This site asks a binder to cover exposed aromatic and methionine side chains while accommodating the acidic residues around them. The target is a putative addiction module antidote protein from Ottowia beijingensis, and the binder is a nanobody, numbered sequentially along its chain. Every structure here, and every gain, loss or tie, is a computed estimate rather than a measurement.

Target: MALELQDEQRTIRIKTRPFDMANYLGSEAEITEYLRQALEDGDPAELAAALGDIARARGMTQLARDTGLSRESLYESLSGERAPSSETLFKVIRAMGYKLSLQARP

Starting nanobody, the first parent: QVQLQESGGGLVQAGGSLRLSCAASGNRSSLFILGWYRQAPGKEREFVAAISYSGSSNYADSVKGRFTISRDNAKNTVYLQMNSLKPEDTAVYYCASSNGLYWGQGTQVTVSS

Predicted structure:
Amino acid sequence: MALELQDEQRTIRIKTRPFDMANYLGSEAEITEYLRQALEDGDPAELAAALGDIARARGMTQLARDTGLSRESLYESLSGERAPSSETLFKVIRAMGYKLSLQARP
Amino acid sequence: QVQLQESGGGLVQAGGSLRLSCAASGNRSSLFILGWYRQAPGKEREFVAAISYSGSSNYADSVKGRFTISRDNAKNTVYLQMNSLKPEDTAVYYCASSNGLYWGQGTQVTVSS
Repeated sequence: MALELQDEQRTIRIKTRPFDMANYLGSEAEITEYLRQALEDGDPAELAAALGDIARARGMTQLARDTGLSRESLYESLSGERAPSSETLFKVIRAMGYKLSLQARP
Repeated sequence: QVQLQESGGGLVQAGGSLRLSCAASGNRSSLFILGWYRQAPGKEREFVAAISYSGSSNYADSVKGRFTISRDNAKNTVYLQMNSLKPEDTAVYYCASSNGLYWGQGTQVTVSS
């Protein structure tokens, strides 16, 4: 059965995921590990989607307040359809209580 | 990207047990949640159970107390232990991952009375 039973492609993507990640991100340790894995995977669009999952688990309205971005801008930027600007990524990561550091690869 | 391969299905009498396995590969964050859906003939695919990388699990009400989900993070393999099977559990069981666009081919479970 094709996932296009829904009317629109963007709606299908949101509605057809088998698991809502926000329902499984119940602790800060779990959120941190999920983000660590997304960063290590190295795909900017997937990182944006992971940040979107985390934002939904913690509260999108609070993230908008903490970043100074509109909720609409956050939904678009963290959809995973494309890489967001570096400015948006840094604001979101900082607002979530993280800071970026570098570790050399072997 | 994500690859999912189910095994362990078969024919079993009511009251019996089966253990399903699903070997998964792909980007780690794409496999953060692994789980099972099932589809009986003529019915919609329905959620059965899922488990996170950290071990947090969730079950459909119809299987609570009878099914146990577990995972081995080193092998990226998820297991579904199905006990006290009923004819109503007859379905094709599909493995799924958190990114959700990929399903395995499914494994048939048939529970006879």

## Mutant 1

F32L/Y53S/S98M/G100N is predicted to destabilize the complex severely. In the parent, F32 of CDR1 lies against target M21, E30, E33, Y34 and Q37, and Y53 of CDR2 against target E33, while CDR3 residues S98 and G100 only graze the surface. The mutant cannot be placed reliably, and the substitutions' effects cannot be separated.

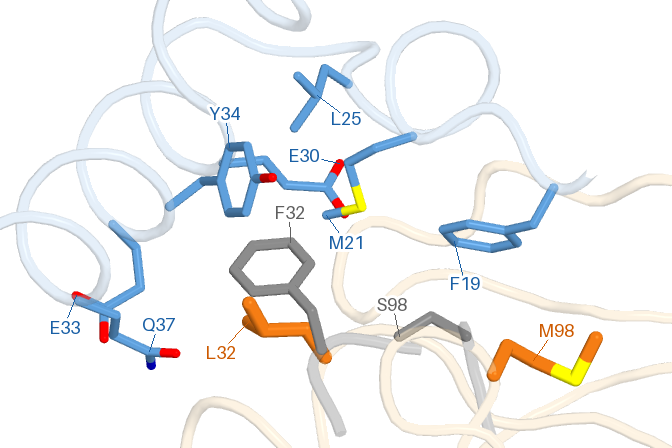
F32L and S98M near target F19, M21 and Y34, with old side chains gray, new ones orange and target residues blue. Throughout, dashed lines are the polar contacts of just the one model drawn; a bond that most other predictions lack is treated as absent in the text.

## Mutant 2

With S30H/S97L, predicted affinity falls sharply. Both serines are peripheral, S30 in CDR1 near target D41 and E46, and S97 in CDR3 near target P18 and F19. Either larger replacement might cause crowding, but no dependable pose emerges to show it.

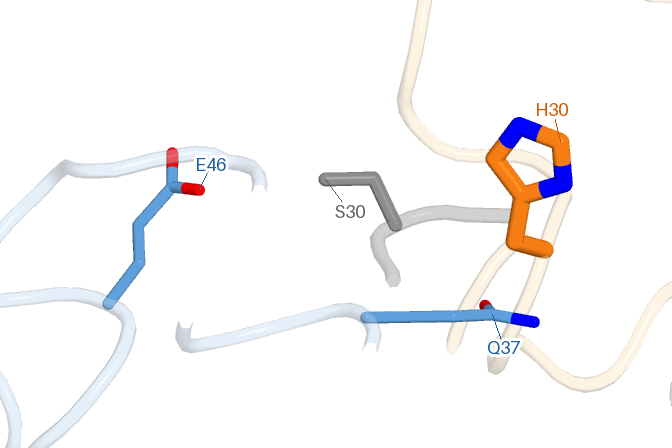
S30H, laid onto the parent's pose, with target Q37 and E46.

## Mutant 3

F32L alone greatly reduces predicted binding and leaves the pose uncertain. Leucine is still hydrophobic, so the ring's size and flat face probably matter for spanning target M21, Y34 and their neighbors. This substitution could by itself account for mutant 1.

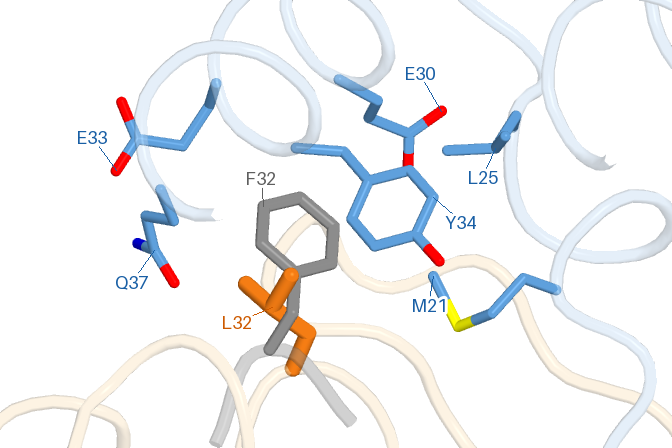
F32L with target M21, E30, E33, Y34 and Q37.

## Mutant 4

N99A is predicted to stabilize the complex. This CDR3 position hardly meets the target, brushing R17 before and R17 and P18 after. Nearby, binder L101 gains packing on target R13 and a backbone hydrogen bond to target T16, so the smaller residue may help the loop settle. This becomes the parent.

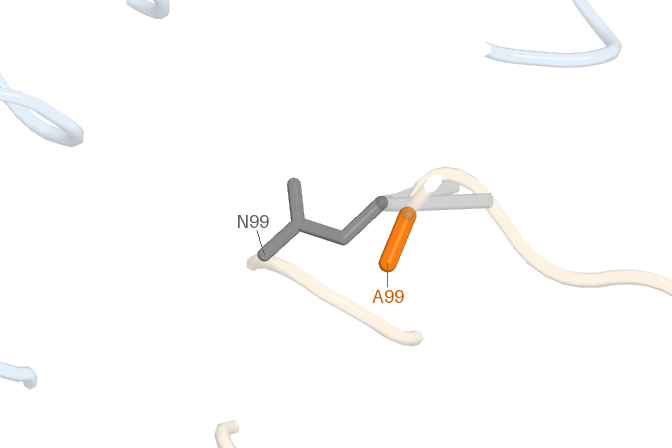
N99A, with no target residue close enough to draw.

## Mutant 5

I33L/G100P leaves predicted binding essentially unchanged. In CDR1, leucine covers target F19, M21 and Y24 as isoleucine does, while proline gives up the glycine's glancing contacts. The pose shifts, and binder S98 engages target F19 as binder Y37 and A96 release target P18, apparently an even trade. The parent stays.

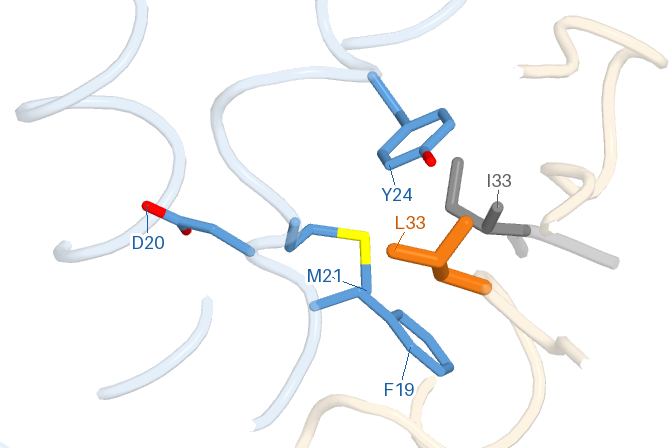
I33L with target F19, M21 and Y24.

## Mutant 6

S97L on its own underperforms badly in silico. Leucine makes no more of target P18 and F19 than serine does, while binder A96 loses target P18 and binder L101 loses target R13 and T16. Bulk at the base of CDR3 seems to disturb the loop, which may also explain mutant 2.

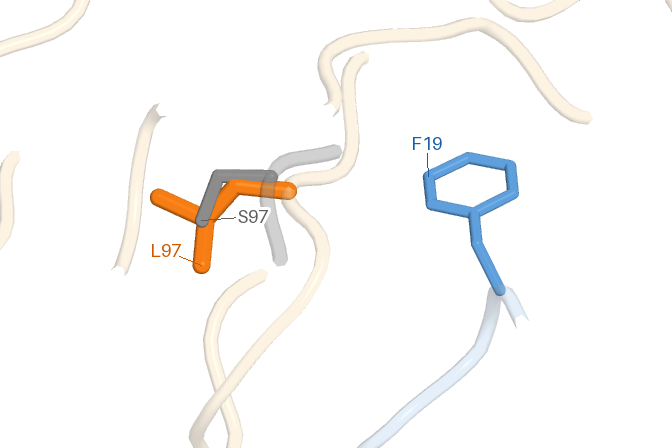
S97L beside target F19.

## Mutant 7

For I33L alone, predicted affinity holds steady. Either isomer covers target F19, M21 and Y24, suggesting that this patch tolerates a change in branching. Contact with target P18 passes from binder Y37 and A96 to framework F47. The substitution is not kept.

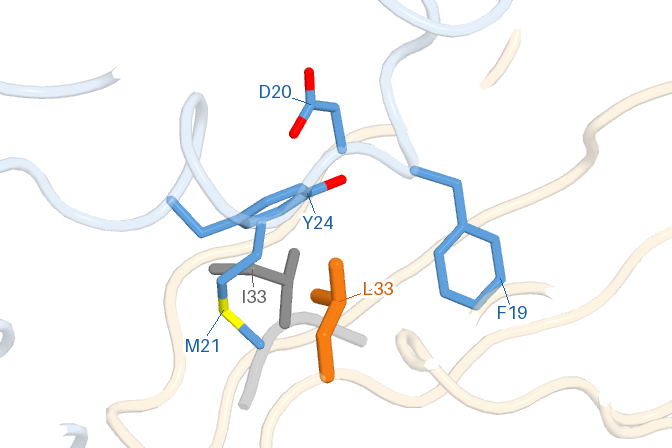
I33L against target F19, D20, M21 and Y24.

## Mutant 8

N27S/F32I brings a steep drop in predicted affinity, with no trustworthy pose. It shortens a CDR1 residue resting on target D41 and again removes the ring. Ring loss is the likelier cause, given mutant 3, though N27S is not tested alone.

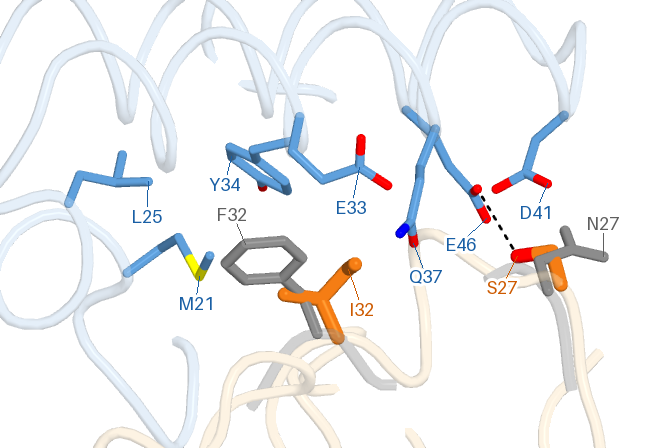
F32I and N27S with target M21, Y34, Q37 and D41.

## Mutant 9

F32L/S56K is predicted to weaken the complex greatly. L32 keeps target M21 and Y34 but loses E30, E33 and Q37, showing leucine's shorter reach. In CDR2, K56 trades serine's hydrogen bond to target E30 for one to the target N23 backbone and packing on target Y24, which evidently cannot compensate.

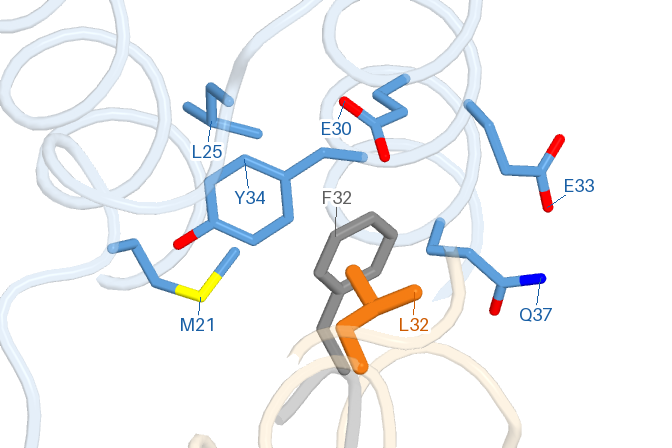
F32L with target M21, E30, E33 and Y34.

## Mutant 10

Under S30R/S98G, predicted binding is reduced. R30 forms a salt bridge with target E46, and G98 remains as marginal as the serine, but binder L101 loses target I12, R13 and T16. Glycine may loosen CDR3, and an exposed ion pair may repay little of that cost.

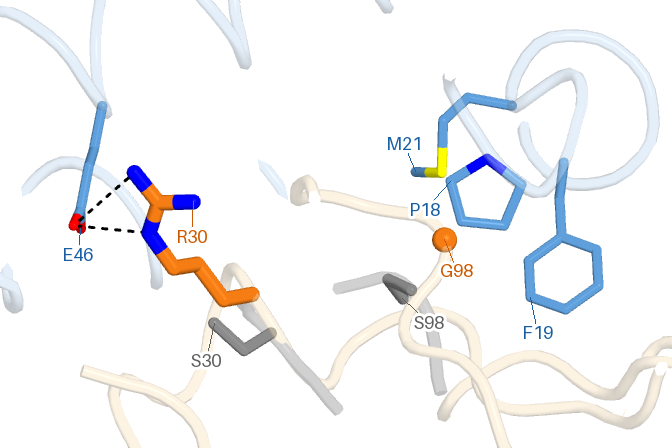
S98G and S30R with target P18, F19, M21 and E46.

## Mutant 11

S54L/G100T outperforms the parent in silico. In CDR2, S54 touches only target E30, whereas leucine extends over A29, E30 and E33, plausibly using the glutamates' nonpolar stems. T100 and framework W103 pack on target I14, which also forms a backbone-to-backbone hydrogen bond with binder L101. Either substitution could drive the gain, and both enter the parent.

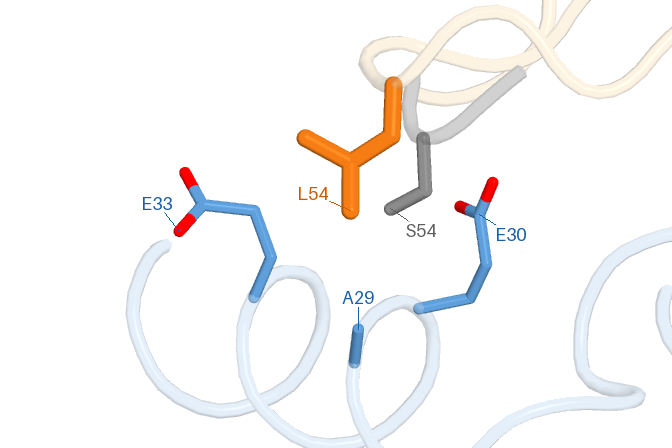
S54L with target A29, E30 and E33.

## Mutant 12

F32L/A50G/S56N/Y102L lowers predicted affinity drastically. L32 again reaches only target M21 and Y34. G50 in CDR2 gives up alanine's packing on target F19 and Y24, and L102 in CDR3 loses tyrosine's hydrogen bond and packing with target R13. A new hydrogen bond from N56 to the target Y24 backbone does not appear to offset these losses.

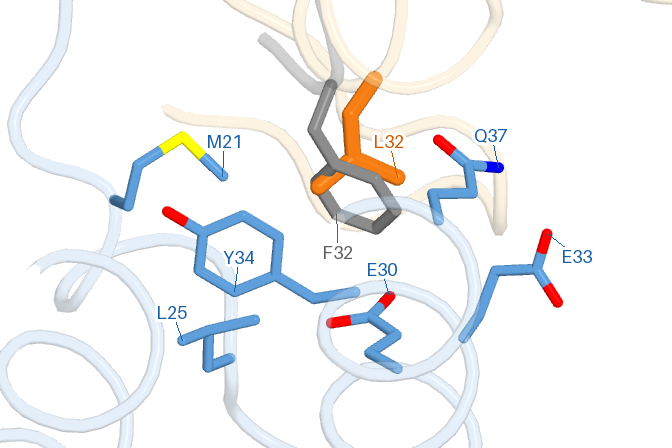
F32L near target M21, Y34 and Q37.

## Mutant 13

With L31F/I33L/S98N/L101R, predicted binding is improved, and the pose shifts. R101 exchanges leucine's backbone hydrogen bond with target I14 for a salt bridge to target D53, despite the like charge of target R56 nearby. N98 now packs on target M21, and binder A99 on target F19. L33 keeps target M21 and Y24 but leaves F19, and position 31 makes no steady contact before or after. The repositioned CDR3 is a plausible explanation, though no single substitution can be credited. All four carry forward.

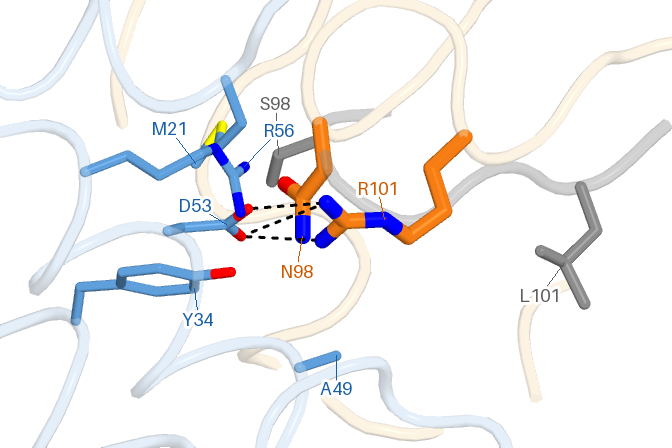
L101R and S98N, the old binder laid onto the new pose, with target M21, D53 and R56.

## Mutant 14

F32N/S52H/S56Y/R101M is predicted to destabilize the complex heavily. N32 hydrogen-bonds to target Q37 but loses target E30 and E33. H52 forfeits serine's hydrogen bond to target E30, and M101 the salt bridge to target D53. In the shifted pose, H52 and Y56 both pack on target Y24, apparently a poor exchange.

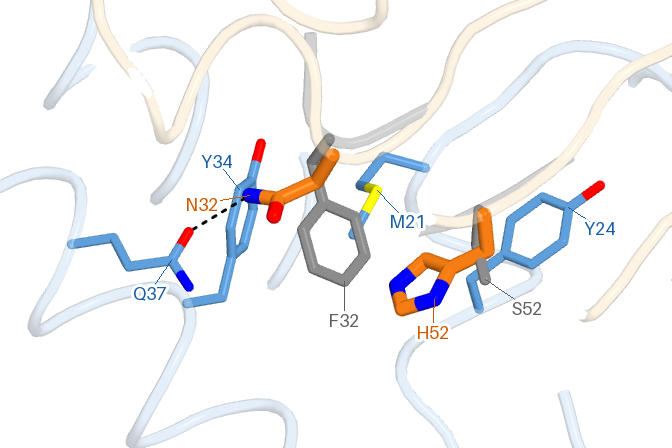
F32N and S52H, the old binder laid onto the new pose, with target M21, Y24, Y34 and Q37.

## Mutant 15

S29Q/S56R underperforms in silico. S29 nestles against target Y34, Q37 and A38 and hydrogen-bonds to D41 through both backbone and side chain, whereas glutamine merely skims target E40. R56 gains a salt bridge to target E30, but the pose moves and binder N27 and R28 lose target D41. The longer residue probably does not fit serine's niche.

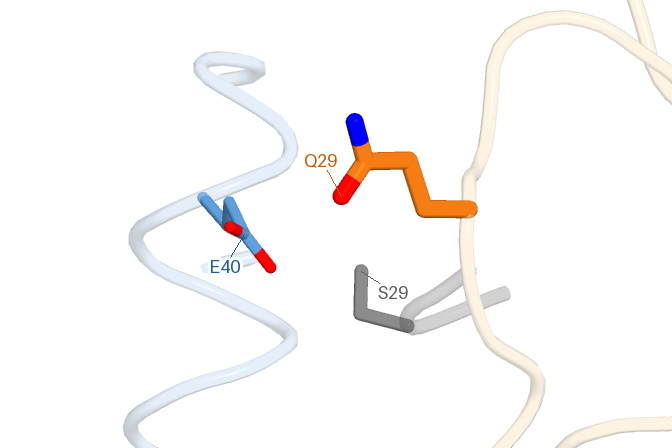
S29Q, the old binder laid onto the new pose, with target E40.

## Mutant 16

Predicted affinity plunges with S29K/F32L. K29 keeps the backbone hydrogen bond to target D41 and pairs with target E40, but abandons serine's packing. L32 loses target E30, and as the pose shifts binder N27 and R28 again release target D41. F32L is damaging alone, so lysine's share is unclear.

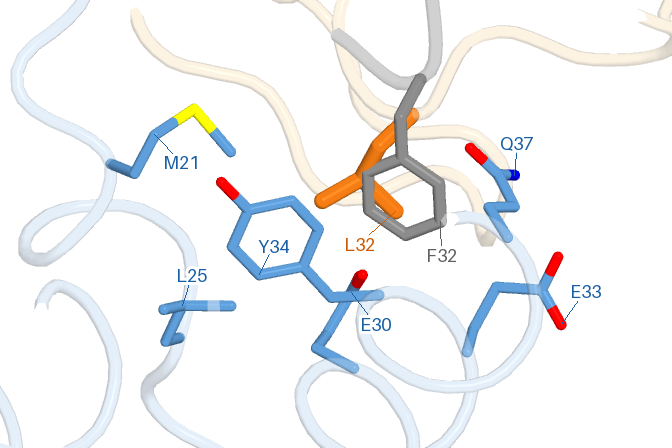
F32L, the old binder laid onto the new pose, with target M21, E30, E33 and Y34.

## What the target wants

The best design is mutant 13, which carries L31F/I33L/S54L/S98N/N99A/G100T/L101R. It far outperforms the starting nanobody in silico, and its interface is modelled with confidence.

Its sequence: QVQLQESGGGLVQAGGSLRLSCAASGNRSSFFLLGWYRQAPGKEREFVAAISYLGSSNYADSVKGRFTISRDNAKNTVYLQMNSLKPEDTAVYYCASNATRYWGQGTQVTVSS

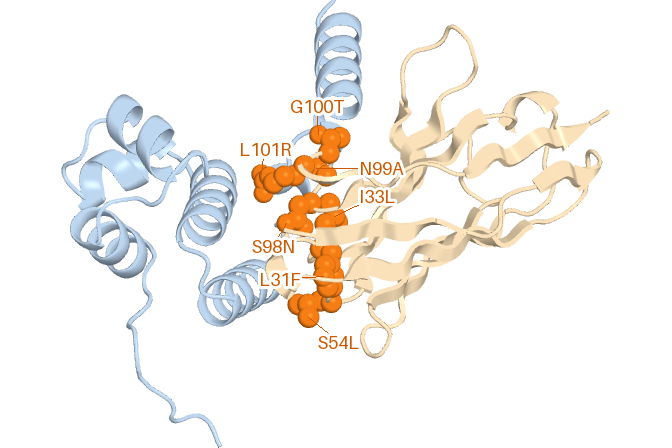
The final complex, target pale blue and binder pale orange, with side chains that differ from the start as orange spheres.

The predictions most clearly favor phenylalanine at binder position 32, spanning target M21, E30, E33 and Y34. They also favor a small hydrogen-bonding serine at 29 beside target D41, and either leucine or isoleucine at 33 over target M21 and Y24. In CDR3, they prefer serine to leucine at 97 and alanine to asparagine at 99.

With less certainty, since these are only changed in combination, they support S52 bonding to target E30, L54 over target A29 and E30, N98 and T100 on target M21 and F19, and R101 paired with target D53. Framework Y37 and F47 complete the cover of target P18 and F19.

The changes to avoid are loss of the ring at 32, bulk at 97 and probably long side chains at 29. Nor is positive charge a general answer to this acidic rim: mutants with new salt bridges from positions 29, 30 or 56 all lose existing contacts and are predicted to bind less well.